Fitting an antibody to a charged helical surface

A surface that mixes acidic and basic side chains poses a chemical problem: a binder must replace the water it strips from them without forcing like charges together. The divalent cation tolerance protein from Streptomycetaceae offered such a site, formed by helices and adjoining loops. The binder was an antibody Fv, numbered here sequentially along each chain. All structures and binding effects were computed rather than measured.

Target sequence: MSDEARILTVLTTTDDEAKARELAAGAIRQRVAACAQISAPVTSVYRWEGEVQSDPEWQVLFKTGEARYDDLEAYIRQAHDYDVPEIIATRVVRGGADYLAWVVEETSAPGT

Starting antibody: VH: EVQLVESGGGLVQPGGSLRLSCAASGFTFSDYAMHWVRQAPGKGLEWVAATSEEFDLTTYADSVKGRFTISADTSKNTAYLQMNSLRAEDTAVYYCARSYLFSLPNFDYWGQGTLVTVSS VL: DIQMTQSPSSLSASVGDRVTITCRASQSVRKAVAWYQQKPGKAPKLLIYSSTTLQSGVPSRFSGSRSGTDFTLTISSLQPEDFATYYCQQYRSGTTFGQGTKVEIK

In silico complex, binder last:
Amino acid sequence: MSDEARILTVLTTTDDEAKARELAAGAIRQRVAACAQISAPVTSVYRWEGEVQSDPEWQVLFKTGEARYDDLEAYIRQAHDYDVPEIIATRVVRGGADYLAWVVEETSAPGT
Amino acid sequence: EVQLVESGGGLVQPGGSLRLSCAASGFTFSDYAMHWVRQAPGKGLEWVAATSEEFDLTTYADSVKGRFTISADTSKNTAYLQMNSLRAEDTAVYYCARSYLFSLPNFDYWGQGTLVTVSS
Amino acid sequence: DIQMTQSPSSLSASVGDRVTITCRASQSVRKAVAWYQQKPGKAPKLLIYSSTTLQSGVPSRFSGSRSGTDFTLTISSLQPEDFATYYCQQYRSGTTFGQGTKVEIK
Repeated sequence: MSDEARILTVLTTTDDEAKARELAAGAIRQRVAACAQISAPVTSVYRWEGEVQSDPEWQVLFKTGEARYDDLEAYIRQAHDYDVPEIIATRVVRGGADYLAWVVEETSAPGT
Repeated sequence: EVQLVESGGGLVQPGGSLRLSCAASGFTFSDYAMHWVRQAPGKGLEWVAATSEEFDLTTYADSVKGRFTISADTSKNTAYLQMNSLRAEDTAVYYCARSYLFSLPNFDYWGQGTLVTVSS
Repeated sequence: DIQMTQSPSSLSASVGDRVTITCRASQSVRKAVAWYQQKPGKAPKLLIYSSTTLQSGVPSRFSGSRSGTDFTLTISSLQPEDFATYYCQQYRSGTTFGQGTKVEIK
């Protein structure tokens, strides 16, 4: 029976496009994610210190193996300047087999 | 081991030019942003300029904009600082340093510095 | 520009003392603060980043803390090799350093 690893999509946000690009690239280089997609700017609406805010942000959506989630989260926290960064994982319940296998391969330990 | 070695410092008259080099080894050069940070004799640290070859980005301190140009040559693992129109206040030890992030730079490795003296 | 106001400018301490150095940011820098140690004639060495995270290879007697825009470097028990100048750095928006704190032997 194949031991198929589960895949997660992991979403974070940042307030600057250059920060988003660097956050994404660093995760790929460390193999804690297989790829990352950076959005066009979104408008984030939220309450902070009693006031409703409306600010531009860039979303970064990672794809990674569930086994790498803790490492990816730790990387995001270290590379992010927000006090409480958005880090939300969603389980991939179905996907193209070749793509999901590629995600597992790219997030496996180097040299194995 | 990570190494950064600066060179090209020296004595120059006001209005003159110098080019500093930072030879890097022991890491994948293009994965890091390269920076110049200077320290006037007996004074604190002042960030000068940064470049990211990966993202084709540069930034400069206001005090050097228009006079200094940072660049990098990944085939030589070397960053450069071209300094033109030098002034007495540019006298400092110039360090090169690296950061993992260009936009949120803390500096985990530094060179030992090269002295630039601008005086008549 | 975000100013980092570091205090004190110097202090005298004995081996074994608890030493505390502070920096105040002129506006929010979130957690994007680093601390450096510099010995005479040498390059700075990174001690702490993200306000509280200890750099690999740095002794655990060093620690960082934050309260709003106030940042603190603490040396819990000063050692002979800790006599140096210490700098804070903000790196949220551009980057600027504090003026430095010289820690001298009493």

Each trial was made from, and compared with, the best design so far, called the baseline.

The first trial combined heavy-chain Asp31Trp with light-chain Arg30Phe. The aspartate had formed a salt bridge with target Arg29; the arginine had paired with target Asp15 and Asp81, close to the positive Lys19. Relative to the baseline, predicted binding improved, and both mutations were kept. The salt bridges disappeared, but the tryptophan lay against target Arg29, retaining a backbone hydrogen bond, and the phenylalanine against target Asp81 and Tyr82. Aromatic packing or relief of repulsion may have outweighed the lost charge pairs.

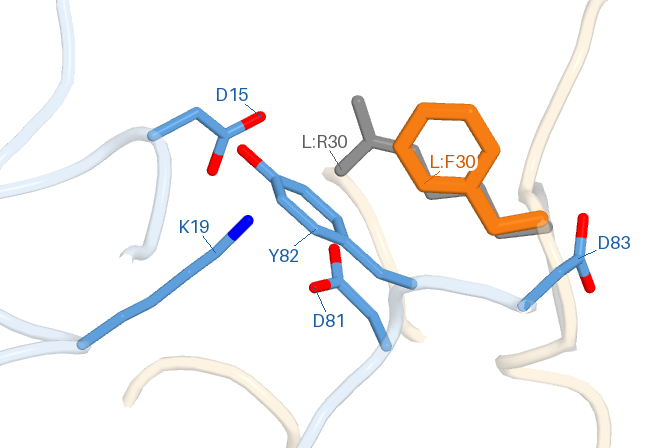
Light-chain Arg30Phe near target Asp15, Lys19 and Asp81, with the old side chain gray, the new one orange and target residues blue. Here and below, any dashes link polar atoms that lie close in one sampled model; the text goes by what most predictions agree on, which may be fewer bonds.

Next came heavy-chain Ser103Glu and light-chain Tyr49Pro. The serine had hydrogen-bonded to target Glu22, while the framework tyrosine grazed target Gln78. Of the two designs, the baseline was by far the better predicted binder. The variant could not be placed reliably. Glutamate beside glutamate may have been repulsive, or proline may have distorted the framework.

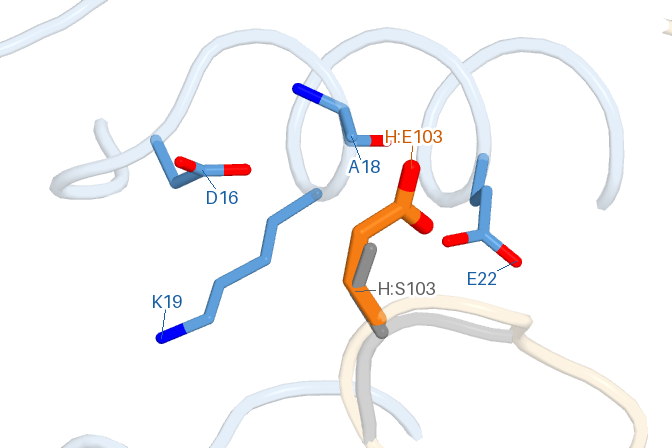
Heavy-chain Ser103Glu near target Lys19 and Glu22, overlaid on the baseline pose.

Heavy-chain Phe55Arg/Leu104Ile was tried with light-chain Phe30Gly. Heavy-chain Phe55 had covered target Arg21, Glu22 and Ala25, the leucine had touched target Lys19 and Asp81, and light-chain Phe30 had met target Asp81 and Tyr82. These mutations severely compromised predicted affinity, leaving no dependable model of the complex. Removing both rings plausibly cost too much packing.

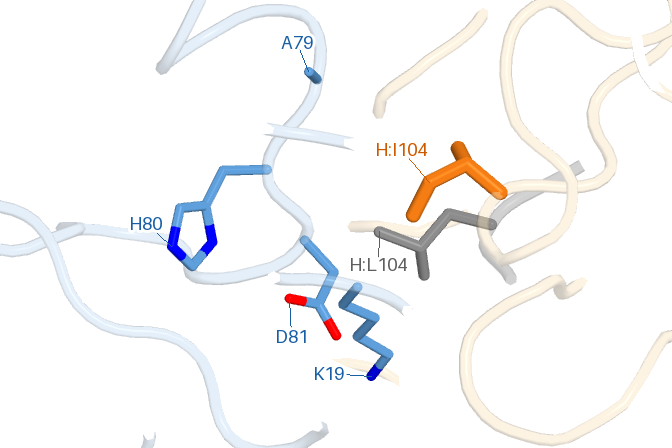
Heavy-chain Leu104Ile near target Lys19 and Asp81, overlaid on the baseline pose.

Heavy-chain Tyr100Leu accompanied light-chain Phe30Tyr. The tyrosine had hydrogen-bonded to target Gln30 and the backbone of Gly26; the phenylalanine had rested on target Asp81 and Tyr82. In predicted binding, this was a large step backward, and the pose became uncertain. Leucine cannot make those side-chain hydrogen bonds, although the added light-chain hydroxyl may also have mattered.

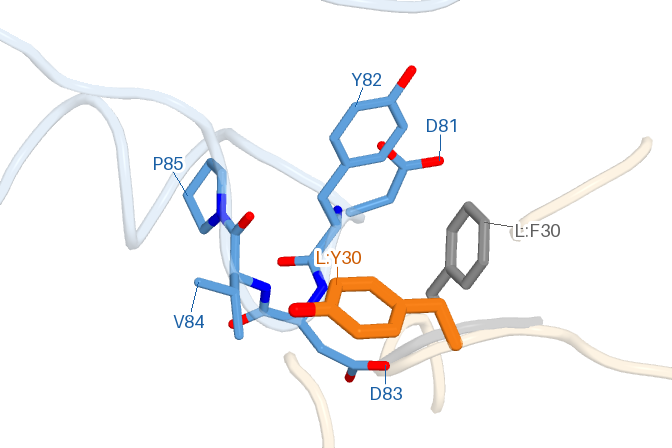
Light-chain Phe30Tyr near target Asp81 and Tyr82, overlaid on the baseline pose.

Heavy-chain Leu101His was combined with light-chain Tyr49Ile/Thr53Tyr. The leucine, in CDR-H3, had touched target Glu22 and Ala79. The tyrosine had only brushed target Gln78, and the threonine had no steady partner. Predicted binding improved, making this the new baseline. The histidine preserved the packing and added hydrogen bonds to target Tyr75 and the Glu22 backbone. The isoleucine remained peripheral, but the new tyrosine lay against target Gln78, whose backbone gained a hydrogen bond from light-chain Ser50. Closer engagement of both helices probably helped.

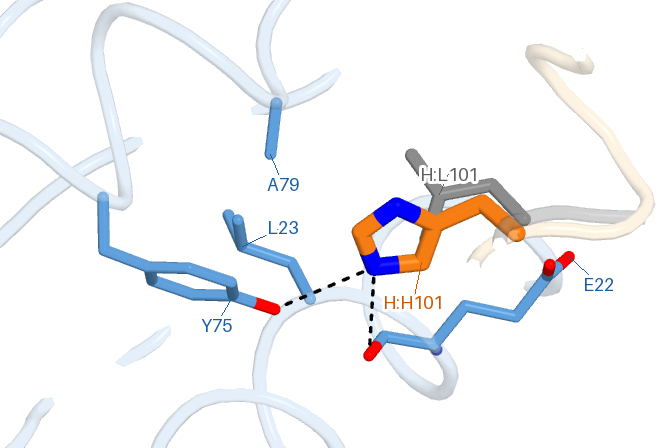
Heavy-chain Leu101His among target Glu22, Tyr75 and Ala79.

Heavy-chain Phe102Arg was paired with light-chain Tyr53Trp. The phenylalanine had bonded to target Glu22 through its backbone, and the tyrosine had covered target Gln78. The baseline was much the stronger predicted binder, and no clear arrangement emerged for the variant. The contacts did not explain this, since arginine has the same backbone and tryptophan remains aromatic.

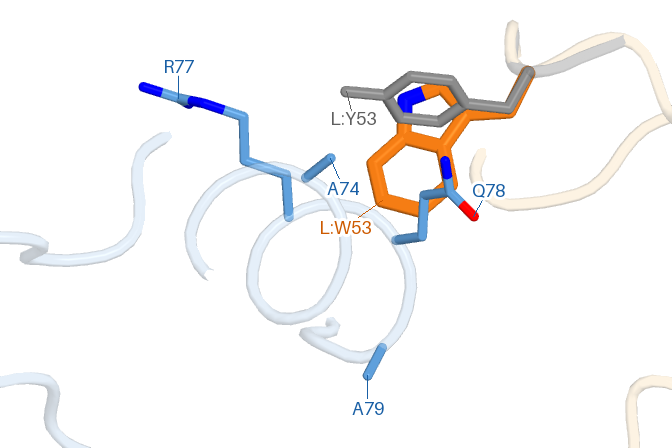
Light-chain Tyr53Trp near target Arg77 and Gln78, overlaid on the baseline pose.

Another trial joined heavy-chain Tyr100Leu to light-chain Phe30Lys/Tyr53Thr. The outgoing rings had contacted target Gly26, Gln30 and Tyr75; Asp81 and Tyr82; and Gln78, respectively. The mutations compromised predicted affinity. The leucine made only glancing contact, the lysine kept target Asp81 but lost Tyr82, and the threonine had no steady partner. Heavy-chain Trp31 also lost its hydrogen bond to target Arg29. The interface seemed to have loosened in several places.

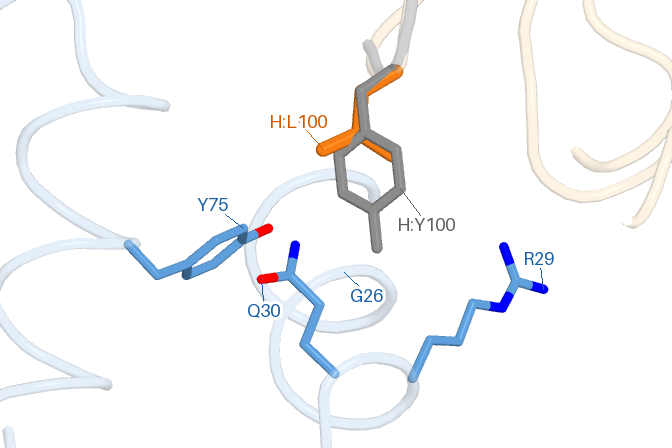
Heavy-chain Tyr100Leu near target Gly26, Gln30 and Tyr75.

Heavy-chain Phe102Tyr came with light-chain Arg92Tyr. The phenylalanine had supplied a backbone bond to target Glu22, and the arginine, in CDR-L3, salt bridges to target Asp15 and Asp81. For predicted binding, the pair was a major setback, with no trustworthy pose. Withdrawing a positive charge from the aspartates was a plausible cause.

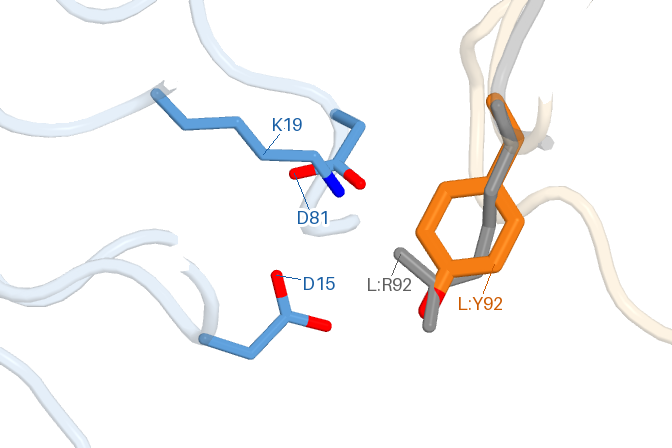
Light-chain Arg92Tyr near target Asp15, Lys19 and Asp81, overlaid on the baseline pose.

Light-chain Arg92Tyr was then paired with heavy-chain Phe55His, altering the same salt bridges and the ring against target Arg21 and Glu22. Predicted binding deteriorated sharply, and the complex was again poorly defined. The repetition cast suspicion on the loss of arginine without isolating it.

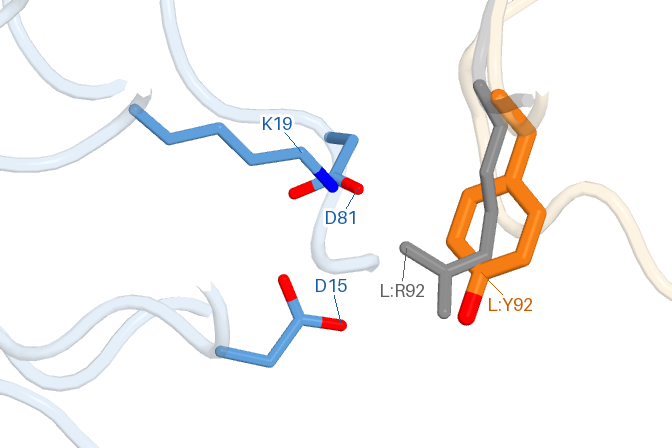
Light-chain Arg92Tyr beside target Asp15 and Asp81, superimposed on the baseline pose.

Heavy-chain His101Phe/Ser103Thr changed two CDR-H3 residues. Both had hydrogen-bonded to target Glu22, and the histidine also to target Tyr75. Neither variant nor baseline was clearly the better predicted binder, so the baseline stayed. The phenylalanine kept the packing without the hydrogen bonds, while the threonine kept the serine's bonds and added contact with target Ala18 and Lys19. Either the histidine's bonds contributed little or the threonine compensated.

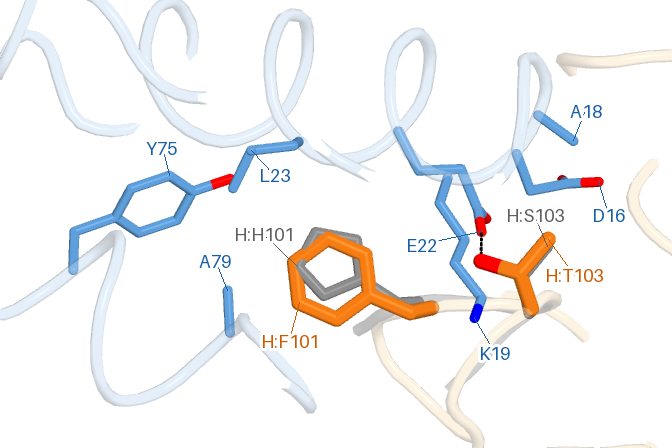
Heavy-chain His101Phe/Ser103Thr near target Lys19, Glu22 and Tyr75.

Heavy-chain Ser30Leu/Leu57Ala replaced residues that had only skimmed target Arg29 and Ala18, respectively. The mutations greatly weakened predicted affinity, and the antibody's placement became unreliable. Such faint contacts could not account for the result.

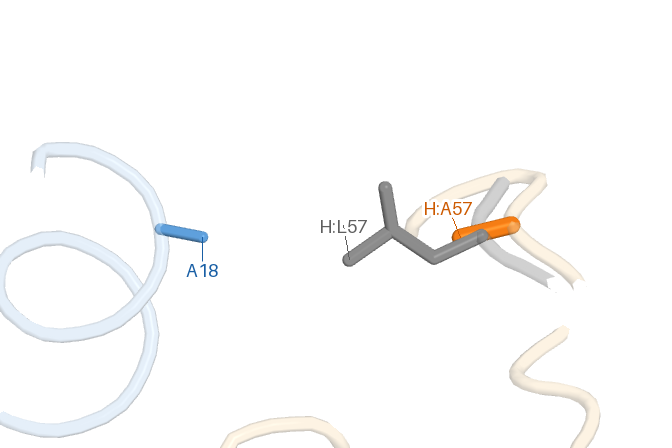
Heavy-chain Leu57Ala near target Ala18, overlaid on the baseline pose.

Light-chain Phe30Lys/Ala32His/Arg92Thr changed three neighbors of target Asp81: the ring against it, an alanine just within reach, and the arginine paired with it. In predicted binding, this fell far below the baseline, without a credible pose. Lost packing, crowding by histidine and lost salt bridges were all possible causes.

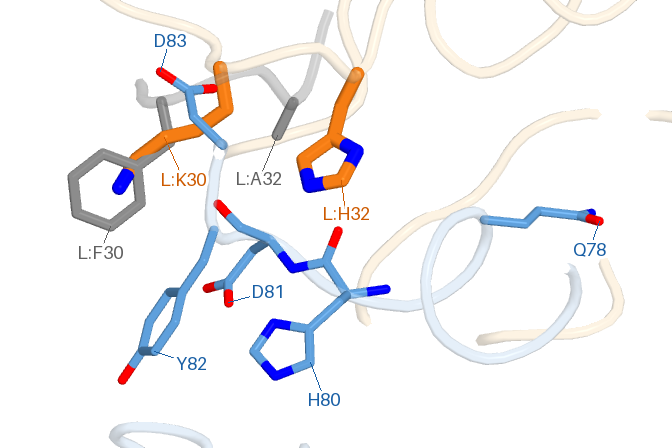
Light-chain Phe30Lys/Ala32His near target Asp81, Tyr82 and Asp83.

Heavy-chain Phe55Asn and light-chain Phe30Lys replaced the rings against target Arg21 and Glu22 and against target Asp81 and Tyr82. Predicted binding deteriorated steeply, and the pose was doubtful. The same lysine had appeared earlier in a defined complex, which pointed tentatively to the loss of the heavy-chain ring.

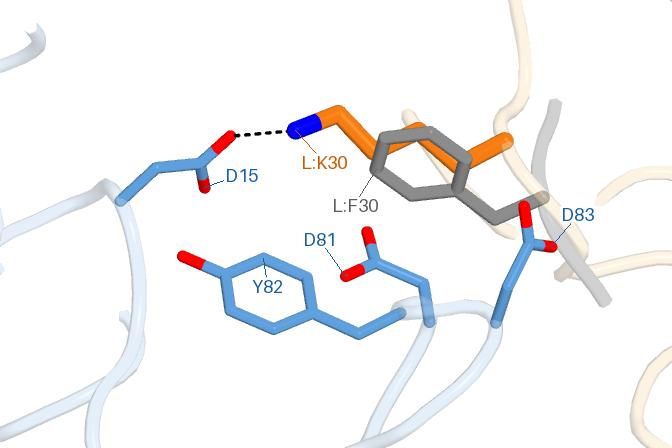
Light-chain Phe30Lys near target Asp15, Asp81 and Tyr82.

Heavy-chain Phe55Tyr was combined with light-chain Lys31Thr/Arg92Val. The phenylalanine had covered target Arg21 and Glu22, and the arginine had paired with target Asp15 and Asp81. The lysine had hydrogen-bonded to the target Arg77 backbone and run along the Asp81 to Asp83 loop. The baseline was the better predicted binder by a wide margin; the variant had no secure placement. Removing two positive charges beside an acidic loop probably contributed.

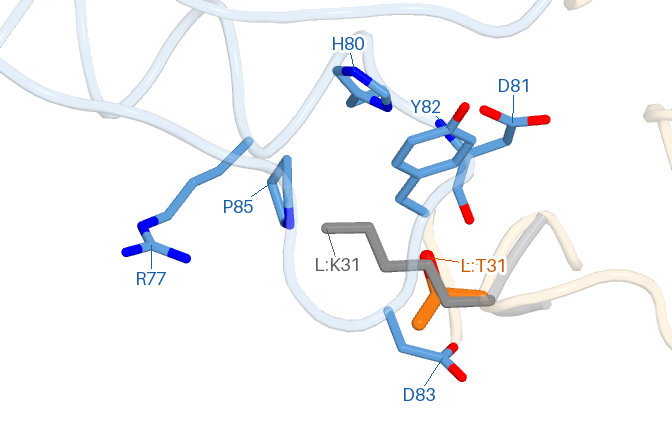
Light-chain Lys31Thr near target Arg77, Asp81 and Asp83, overlaid on the baseline pose.

Light-chain Phe30Arg/Ala32Val changed the CDR-L1 ring resting on target Asp81 and Tyr82 and the alanine grazing Asp81. The mutations boosted predicted affinity and were carried forward. The restored arginine kept that packing and formed salt bridges with target Asp15 and Asp81, while the valine pressed against Asp81. Light-chain Lys31 bonded to the target His80 backbone, though light-chain Arg92 lost its bridge to target Asp15. Charge pairing with a snugger fit may explain the gain. It also suggested that the first trial's improvement came from heavy-chain Trp31, although neither trial isolated a mutation.

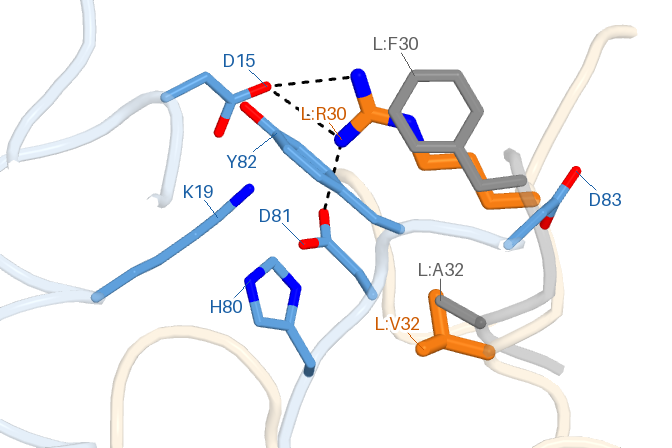
Light-chain Phe30Arg/Ala32Val near target Asp15, Asp81 and Tyr82.

Light-chain Arg30Tyr/Ile49Ala replaced that arginine, paired with target Asp15 and Asp81, and the isoleucine brushing target Gln78. In predicted binding, it was a large step backward. The tyrosine still lay against target Asp81 and Tyr82, but the salt bridges vanished, as did the bond from light-chain Lys31 to target His80. The alanine had no steady contact. Because a neutral ring at light-chain position 30 had served before, lost charge may not have been the whole explanation.

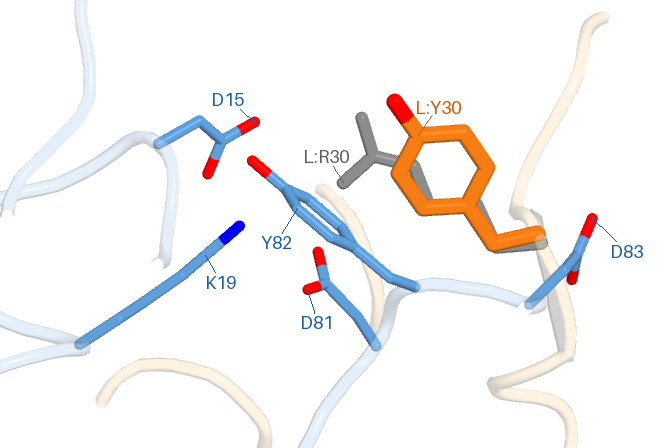
Light-chain Arg30Tyr near target Asp15, Asp81 and Tyr82.

Heavy-chain Glu54Thr/Tyr100Leu was tried with light-chain Arg30His. The glutamate had paired with target Arg29, the tyrosine had bonded to the target Gly26 backbone, and the arginine had bridged target Asp15 and Asp81. Predicted binding deteriorated greatly. The pose shifted and all three replacements made only marginal contact, probably because polar anchors had been removed across the site.

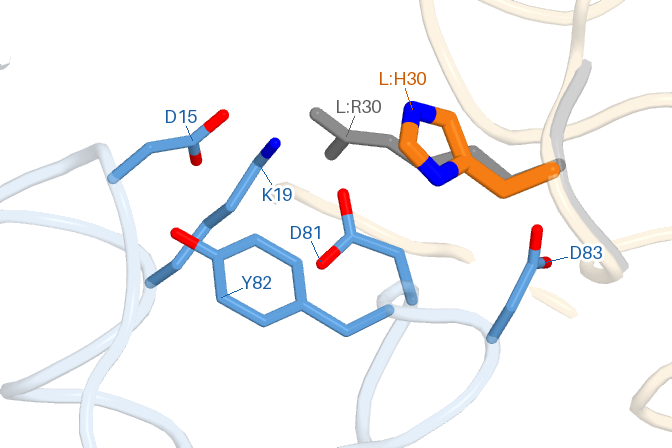
Light-chain Arg30His near target Asp15, Asp81 and Asp83.

The best design overall carried heavy-chain Asp31Trp/Leu101His and light-chain Ala32Val/Tyr49Ile/Thr53Tyr, with light-chain Arg30 restored. It was predicted to bind far better than the starting antibody, through a confidently modelled interface.

Final antibody: VH: EVQLVESGGGLVQPGGSLRLSCAASGFTFSWYAMHWVRQAPGKGLEWVAATSEEFDLTTYADSVKGRFTISADTSKNTAYLQMNSLRAEDTAVYYCARSYHFSLPNFDYWGQGTLVTVSS VL: DIQMTQSPSSLSASVGDRVTITCRASQSVRKVVAWYQQKPGKAPKLLIISSTYLQSGVPSRFSGSRSGTDFTLTISSLQPEDFATYYCQQYRSGTTFGQGTKVEIK

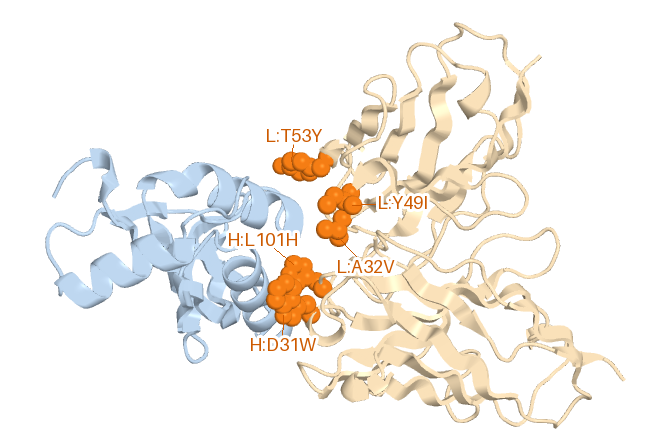
The final complex, with the target pale blue, the binder pale orange and side chains differing from the start as orange spheres.

The predictions favored positive charge facing the target's aspartates: light-chain Arg30 at Asp15 and Asp81, Lys31 along the acidic loop, and framework Arg66 at Asp83, with the compact Val32 alongside. Along the target helices they favored rings, namely heavy-chain Trp31 on Arg29, Phe55 on Arg21 and Glu22, Tyr100 at Gly26, and light-chain Tyr53 on Gln78. Heavy-chain Glu54 supplied the countercharge to target Arg29. Around target Glu22, the favored CDR-H3 offered backbone hydrogen bonds, histidine or phenylalanine at position 101, and a small hydroxyl side chain at 103.

The predictions disfavored combinations that placed an acid beside target Glu22, replaced heavy-chain Phe55, Tyr100 or Phe102, or removed light-chain Lys31 or Arg92. Because mutations were always tested together, these cautions apply most firmly to the combinations tried.